# A minibinder against a DUF7079 domain-containing protein

Let us begin with the surface that the binder covered. The target was a DUF7079 domain-containing protein from Bacteroidota, and the site drew on three parts of its chain: a short acidic loop, a longer run of helix and loop mixing polar and hydrophobic side chains, and a helical stretch with both aromatic and charged residues.

The target sequence was: MSIIDDRLPIWVALSEFYLDTELQEQDYHFIYKQMKDSGKSIKELKEIDKYEVFPALQSNLNSVIGEWAGFDEQWLEKVCTDNYRKRKNPIFRLVVSIRNKQYYWMRREHWKVIESMFLEGSPVDQS

The starting binder, 65 residues long, was: SEEVERAFYLIWRQIKREAREAAGDNGPKHLPPGEDEELMNPKQKKLGKKRQILVILYNIWSFLQ

Predicted starting complex, target first:
């Protein structure tokens, strides 16, 4: 079993932030479930979004009309794997960070919804 | 600053909703981004221009910050 195979459900979930459509409550619940089932922290999920998914998919939000129903999973796996292999490269990280600051406003509201769901579902006794 | 950015986002989101409604069944399918640009009726083209102008205005505003 590869680390990539375990990462694909997260890439699919995060890819919904880049669909050219409005996400509904059921879409956020699906995304949240995938994130919870992964066992990853919000911090790590944001790193995966920024360095692995965002570089592959931001162009969909920038186009005149982009994909709105879902990205092909085999294609998504390929492009996110390519970014995963580059994720520690300092030049790649710098370029991505600059572009992320420019475009994050297009998905900030999605992250606000997800973050609120994590807070509501988090065990209070861990504080 | 955050209120202005949110205003840009809400307007952009509204235009995106209208563009999708205008596309009906003629929108992109499960294809890589950028392969479906020929899928445009006149209403979608107008909405696409509005989205591009909004992004330009946001970038100008953001650059001036």
């Amino acid at each position: 079993m590869s680390i990539i195979d375990d990462r694909l459900p997260i890439w699919v979930a995060l890819s919904e932030f880049y669909l050219d459509t409005e996400l509904q409550e059921q879409d956020y619940h699906f995304i949240y479930k995938q994130m919870k089932d992964s066992g990853k922290s919000i911090k790590e999920l944001k790193e995966i979004d920024k360095y692995e998914v965002f570089p592959a998919l931001q162009s969909n939000l920038n186009s005149v009309i982009g994909e709105w129903a879902g990205f092909d999973e085999q294609w998504l796996e390929k492009v996110c794997t390519d970014n995963y292999r580059k994720r520690k490269n300092p030049i790649f990280r710098l370029v991505v960070s600059i572009r992320n600051k420019q475009y994050y406003w297009m998905r900030r509201e999605h992250w606000k919804v997800i973050e609120s769901m994590f807070l509501e579902g988090s065990p209070v006794d861990q504080s | 600053s955050e209120e202005v950015e949110r205003a840009f986002y809400l307007i952009w989101r509204q235009i995106k909703r209208e563009a999708r409604e205008a596309a009906g069944d003629n929108g992109p399918k499960h294809l890589p981004p950028g392969e479906d640009e020929e899928l445009m009726n006149p209403k979608q083209k107008k909405l696409g221009k509005k989205r591009q102008i909004l992004v330009i205005l946001y970038n100008i505003w953001s650059f001036l910050q």

Every structure and every verdict on binding came from a computed prediction of the interface, not from measurement. In each round, a script made one mutation in the best design so far, which I will call the parent sequence, and the variant was compared with that parent.

1. We start with Pro32→Val, in the binder's loop. The starting design could not be placed reliably on the target, so I cannot tell you what the proline touched. In the prediction, the mutation seemed inconsequential for binding. The variant's position was just as uncertain, and the parent sequence was kept.

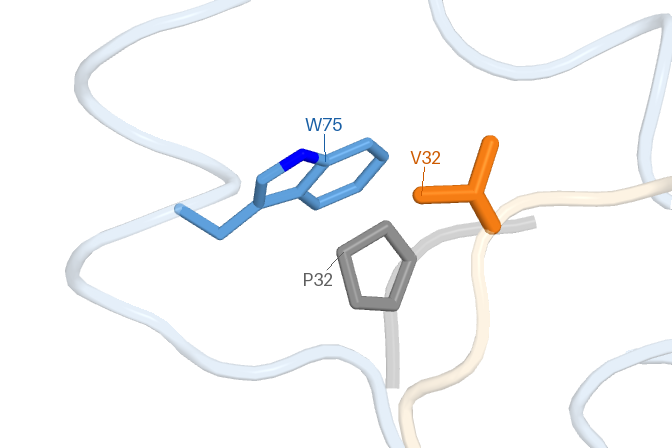
Pro32→Val is shown with target Trp75, with the old side chain in gray, the new one in orange and the target residue in blue. The close-ups each come from a single predicted structure, whose polar contacts are dashed; only those that persist from model to model count as bonds in the text.

2. Arg17→Asn replaced a long, positive side chain in the binder's first helix with a short, neutral one. The arginine had no partners that could be assigned with confidence. Computationally, the binder carrying Asn17 bound comparably to the parent sequence. It too lacked a dependable placement, so the tie said little about this position, and the mutation was dropped.

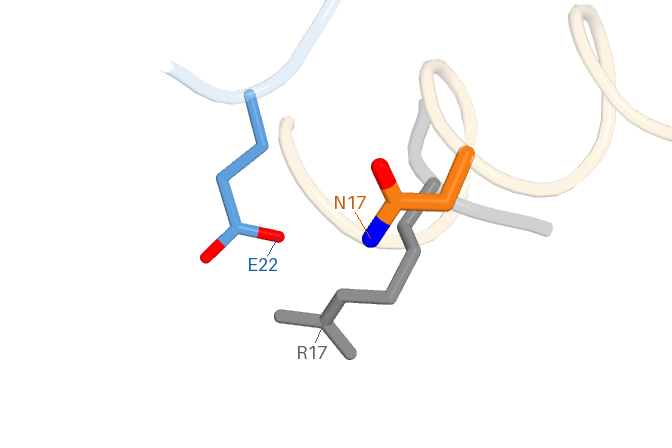
Arg17→Asn is shown with target Glu22.

3. Tyr58→Glu put an acid in place of an aromatic ring in the binder's second helix. Again, the old residue's contacts were unknown. The predicted verdict was an impaired binder, and the tyrosine stayed. With neither version reliably placed, contacts could not explain this. Losing a broad ring, adding a negative charge, or both might have been responsible.

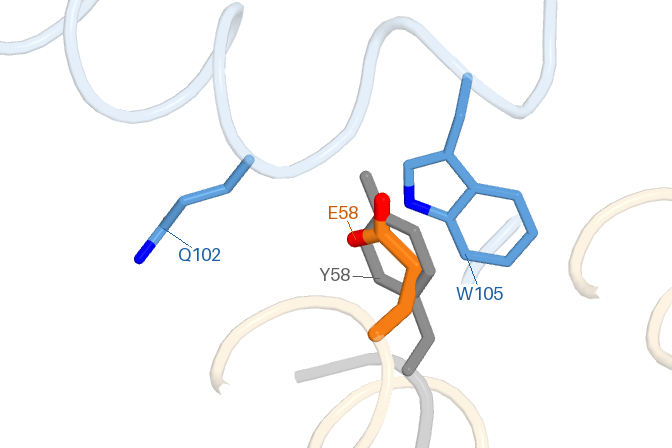
Tyr58→Glu is shown with target Gln102 and Trp105.

4. Arg51→Leu, also in the second helix, exchanged a charged side chain for a shorter, hydrophobic one. What the arginine touched was likewise unknown. All told, this variant was predicted to bind far more strongly, and it became the parent sequence. The binder now took a well-defined position, with Leu51 resting against target Asn62. Leucine plausibly fitted where a long, charged arginine was costly to bury, although that contact alone hardly accounted for so large a change.

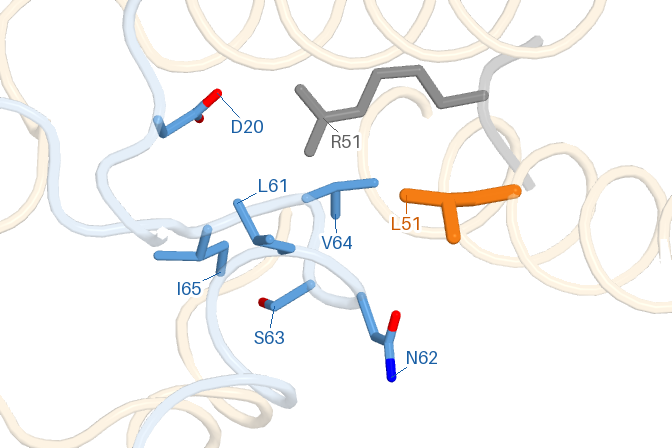
Arg51→Leu is shown with target Asp20 and the stretch from Leu61 to Ile65.

5. Pro32→Ile took us back to the binder's loop, where the proline ring now lay against target Trp75. The variant showed essentially unchanged binding in the model and was not kept. Isoleucine made no consistent contact with the target, which suggested that the packing between proline and tryptophan was dispensable.

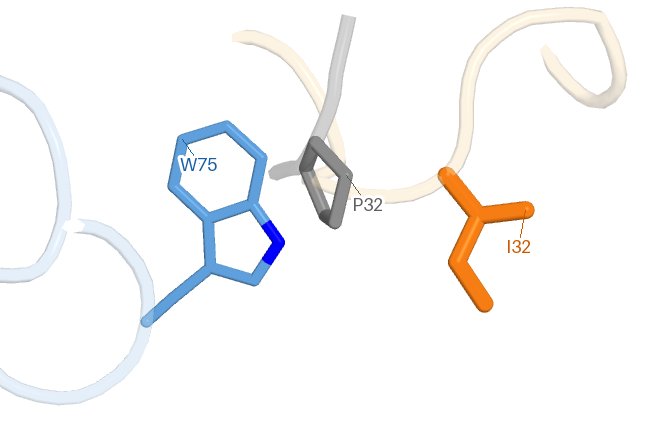
Pro32→Ile is shown with target Trp75.

6. Next door, Leu31→Ser made a hydrophobic loop residue small and polar. The leucine had only grazed target Glu67. Placed in the parent sequence, the mutation appeared to make no difference to predicted binding, and leucine was retained. Serine grazed the same glutamate, so there was probably little to lose here. Elsewhere, binder Arg6 gained a salt bridge to target Glu109, with no evident net benefit.

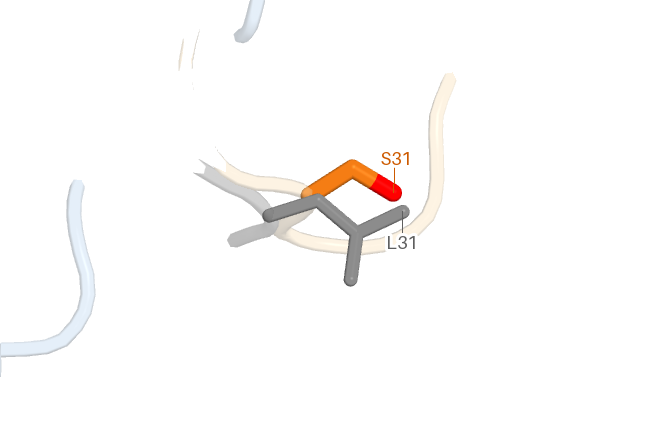
Leu31→Ser is shown with no target residue near enough to be drawn.

7. Arg13→Met removed a charge from the first helix, where the arginine formed a salt bridge with target Asp20. By computation, this binder bound about as well as its parent, which was kept. Methionine leaned on target Glu22, and binder Tyr9 picked up packing against target Glu109. The new packing may have offset the lost bridge, or the bridge may have been worth little, as is common when water competes for the charges.

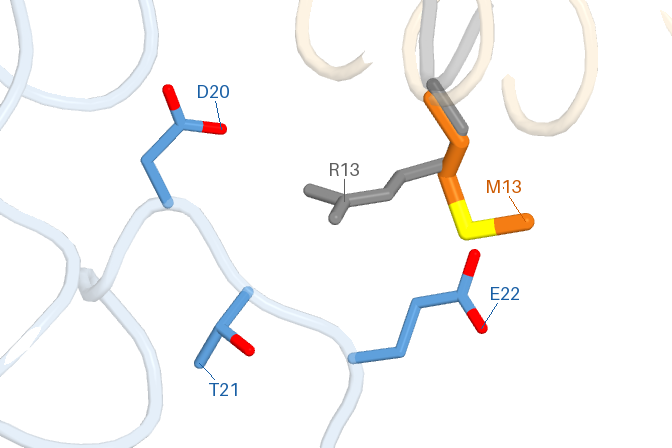
Arg13→Met is shown with target Asp20, Thr21 and Glu22.

8. Gly48→Gln added a polar side chain to the second helix, at a spot where glycine just brushed target Val64. The computed verdict was an improved binder, and Gln48 joined Leu51 in the parent sequence. The glutamine hydrogen-bonded to the backbone of target Asn62 and Val64 and packed against Val64, while binder Leu51 now reached that valine too. The likely reason was that the amide spanned a gap to backbone groups that glycine could not engage. Replacing glycine may also have steadied the helix.

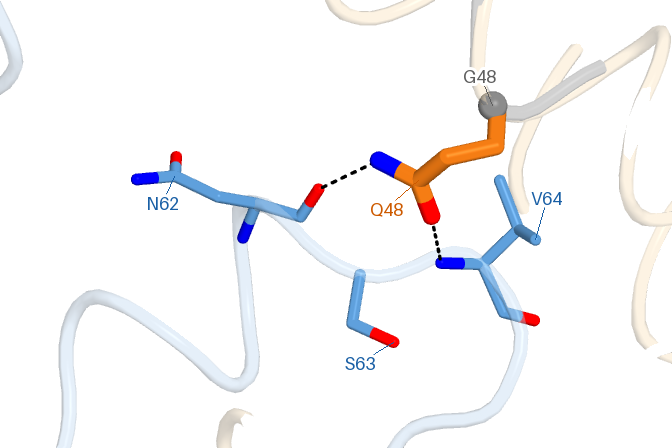
Gly48→Gln is shown with target Asn62, Ser63 and Val64.

9. Pro32→Ile came up again, now in the parent carrying Gln48, with the proline still against target Trp75. On balance, the variant was predicted to bind no differently, and it was set aside. As before, isoleucine found no lasting partner, while this time binder Arg20 gained a salt bridge to target Asp20. A tie in both backgrounds strengthened the inference that the interface did not depend on this proline.

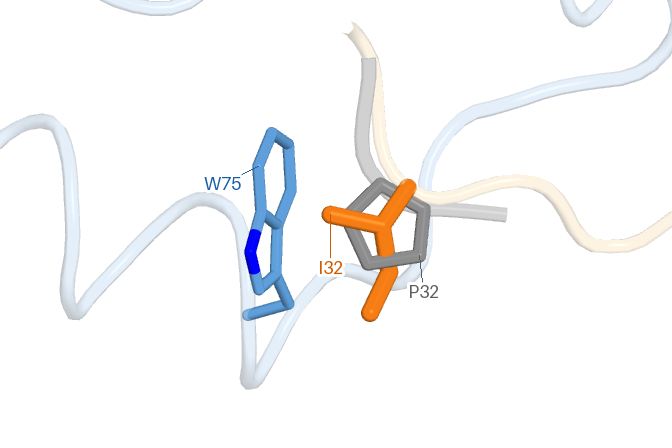
Pro32→Ile is shown again with target Trp75.

10. Pro28→Arg swapped a rigid loop residue, which sat against target Trp68, for a flexible, positive one. The variant showed about the same modelled binding, so the proline remained. Arginine did not settle on any target residue. Here was another contact between proline and tryptophan that could apparently be given up at little cost.

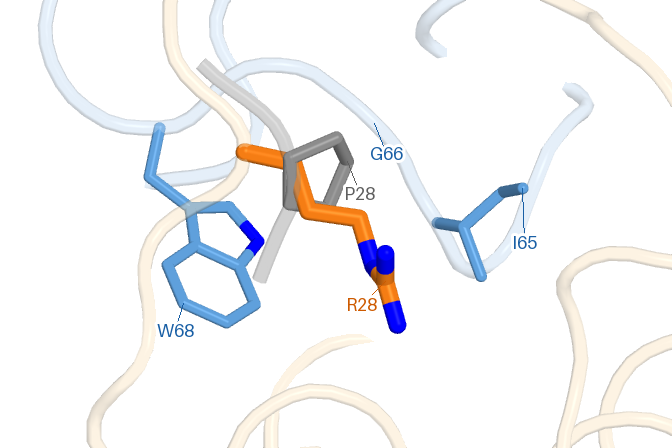
Pro28→Arg is shown with target Ile65, Gly66 and Trp68.

11. Asp36→Glu lengthened an acidic side chain in the loop by one carbon. The aspartate had made only glancing contact with target Ile65. The mutation seemed neutral for predicted binding and was not carried forward. Glutamate did pack against Ile65, but binder Pro32 lost its packing with target Trp75, as did binder Pro33 with target Asn60. Perhaps the loop simply traded one foothold for another.

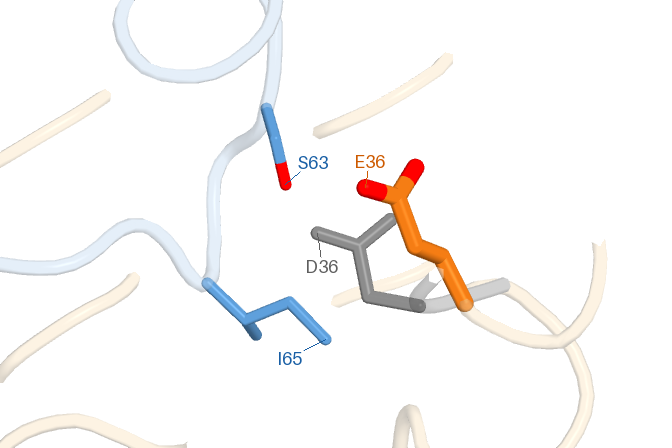
Asp36→Glu is shown with target Ser63 and Ile65.

12. Ala23→Leu enlarged a hydrophobic side chain early in the loop, where alanine had no regular contact with the target. In the calculation, the binder carrying Leu23 bound on a par with the parent sequence, which stayed as it was. The leucine reached target Trp68, a chemically reasonable partner. That contact may have been too exposed or too mobile to add much.

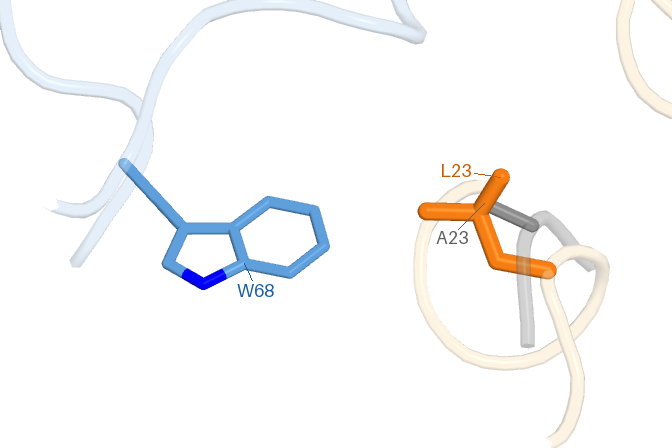
Ala23→Leu is shown with target Trp68.

13. His30→Asn changed a loop residue whose backbone hydrogen-bonded to target Glu67. The verdict from the prediction was an equivalent binder, and histidine was kept. Asparagine preserved the same bond. That probably explained the tie, since a bond made by the main chain can survive a change of side chain.

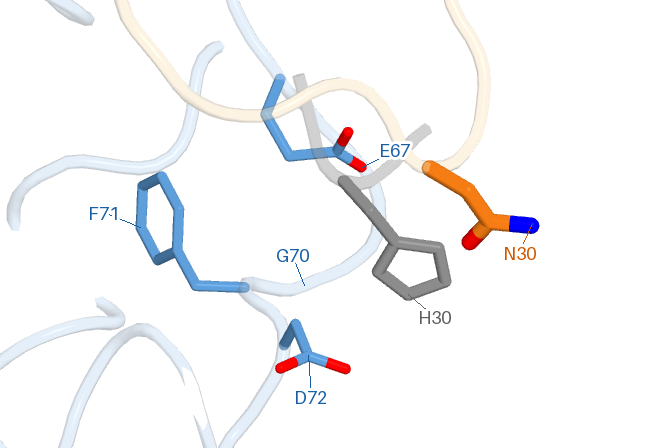
His30→Asn is shown with target Glu67, Gly70, Phe71 and Asp72.

14. Glu5→Phe put an aromatic ring in place of an acid in the first helix. The glutamate had packed against target Trp105 and Arg108 and formed a salt bridge with that arginine. Overall, the variant was predicted to bind more weakly, and it was discarded. Phenylalanine touched both residues but could not make the bridge. Binder Phe8 also lost its packing with target Trp105, and binder Tyr9 with target Met106. Binder Glu2 took over the pairing with Arg108, but came close to the like charge of target Glu109. The ring likely disturbed the seating of the helix as well as removing a well-placed charge.

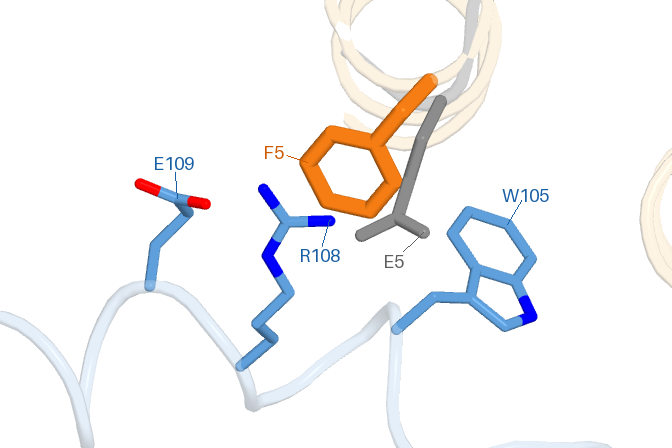
Glu5→Phe is shown with target Trp105, Arg108 and Glu109.

15. Pro32→Trp brought the largest side chain to the loop position where proline met target Trp75. The variant showed no real change in predicted binding and was not adopted. Tryptophan packed against target Asp72 and Trp75, and binder Leu31 gained contact with target Ile65. Since neither losing contact nor adding it had mattered here, this position appeared quite tolerant.

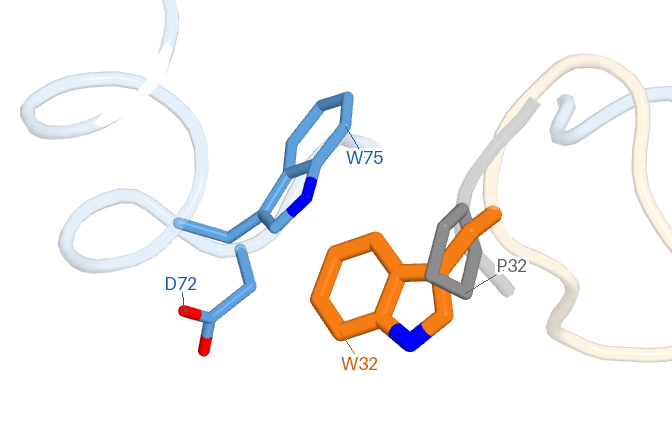
Pro32→Trp is shown with target Asp72 and Trp75.

16. Gly27→Leu placed a branched, hydrophobic side chain in the loop, where glycine had skimmed target Trp68. In the prediction, the mutation seemed favorable to binding, and it was carried forward. Leucine itself still only skimmed Trp68, but its neighbors' contacts changed. Binder Pro28 gained packing with target Ala69, the backbone of binder Lys29 bonded to target Glu67, and binder His30 packed against target Phe71, while binder Pro33 lost its packing with target Asn60. The benefit was probably indirect, with the replacement of a flexible glycine favoring a loop shape that lay better along the target.

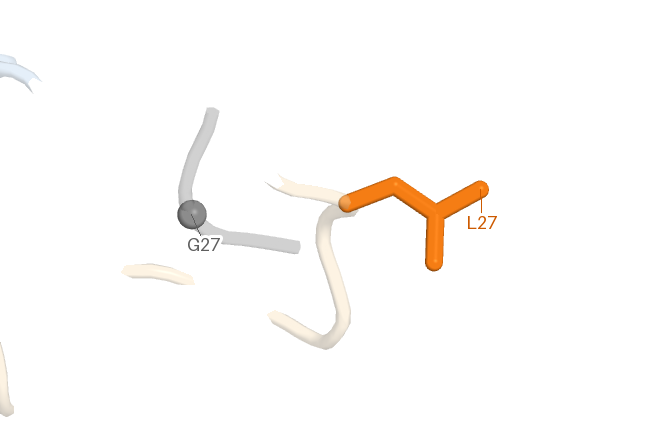
Gly27→Leu is shown with the old binder superimposed on the new pose and no target residue near enough to be drawn.

The best design overall thus carried Gly27→Leu, Gly48→Gln and Arg51→Leu. It had a confidently modelled interface and was predicted to bind far better than the starting design.

Its sequence was: SEEVERAFYLIWRQIKREAREAAGDNLPKHLPPGEDEELMNPKQKKLQKKLQILVILYNIWSFLQ

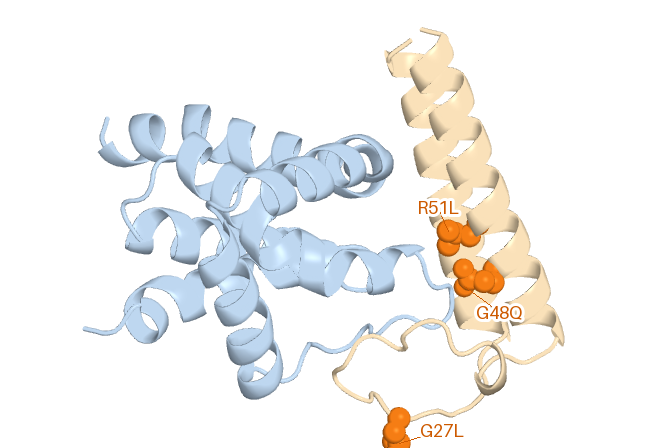
The whole final complex is shown with the target in pale blue, the binder in pale orange and the side chains of binder Leu27, Gln48 and Leu51 as orange spheres.

So what did this target want from a binder? Around target Asn62 and Val64, the predictions favored a hydrophobic side chain at binder position 51, where leucine gave the largest gain, and an amide at position 48 long enough to bond to the target backbone. Beside these, binder Leu39, Met40 and Gln44 covered target Ile65, although they were never varied.

At target Trp105, Met106 and Arg108, the favored design offered aromatic rings and an acid. Binder Phe8, Trp12 and Tyr58 joined Leu54 around the tryptophan, Tyr9 met the methionine, and Glu5 paired with the arginine. Positive side chains faced the acidic loop, with binder Lys16 on target Asp20 and binder Arg13 and Arg17 on target Glu22. The case for those charges was weaker, since methionine had served about as well at position 13.

In the binder's loop, the predictions favored leucine over glycine at position 27 and were indifferent to the mutations tried at positions 23, 28, 30, 31, 32 and 36, even those that added contacts. What they argued for avoiding was arginine at 51, glycine at 27 or 48, glutamate in place of Tyr58, and phenylalanine in place of Glu5.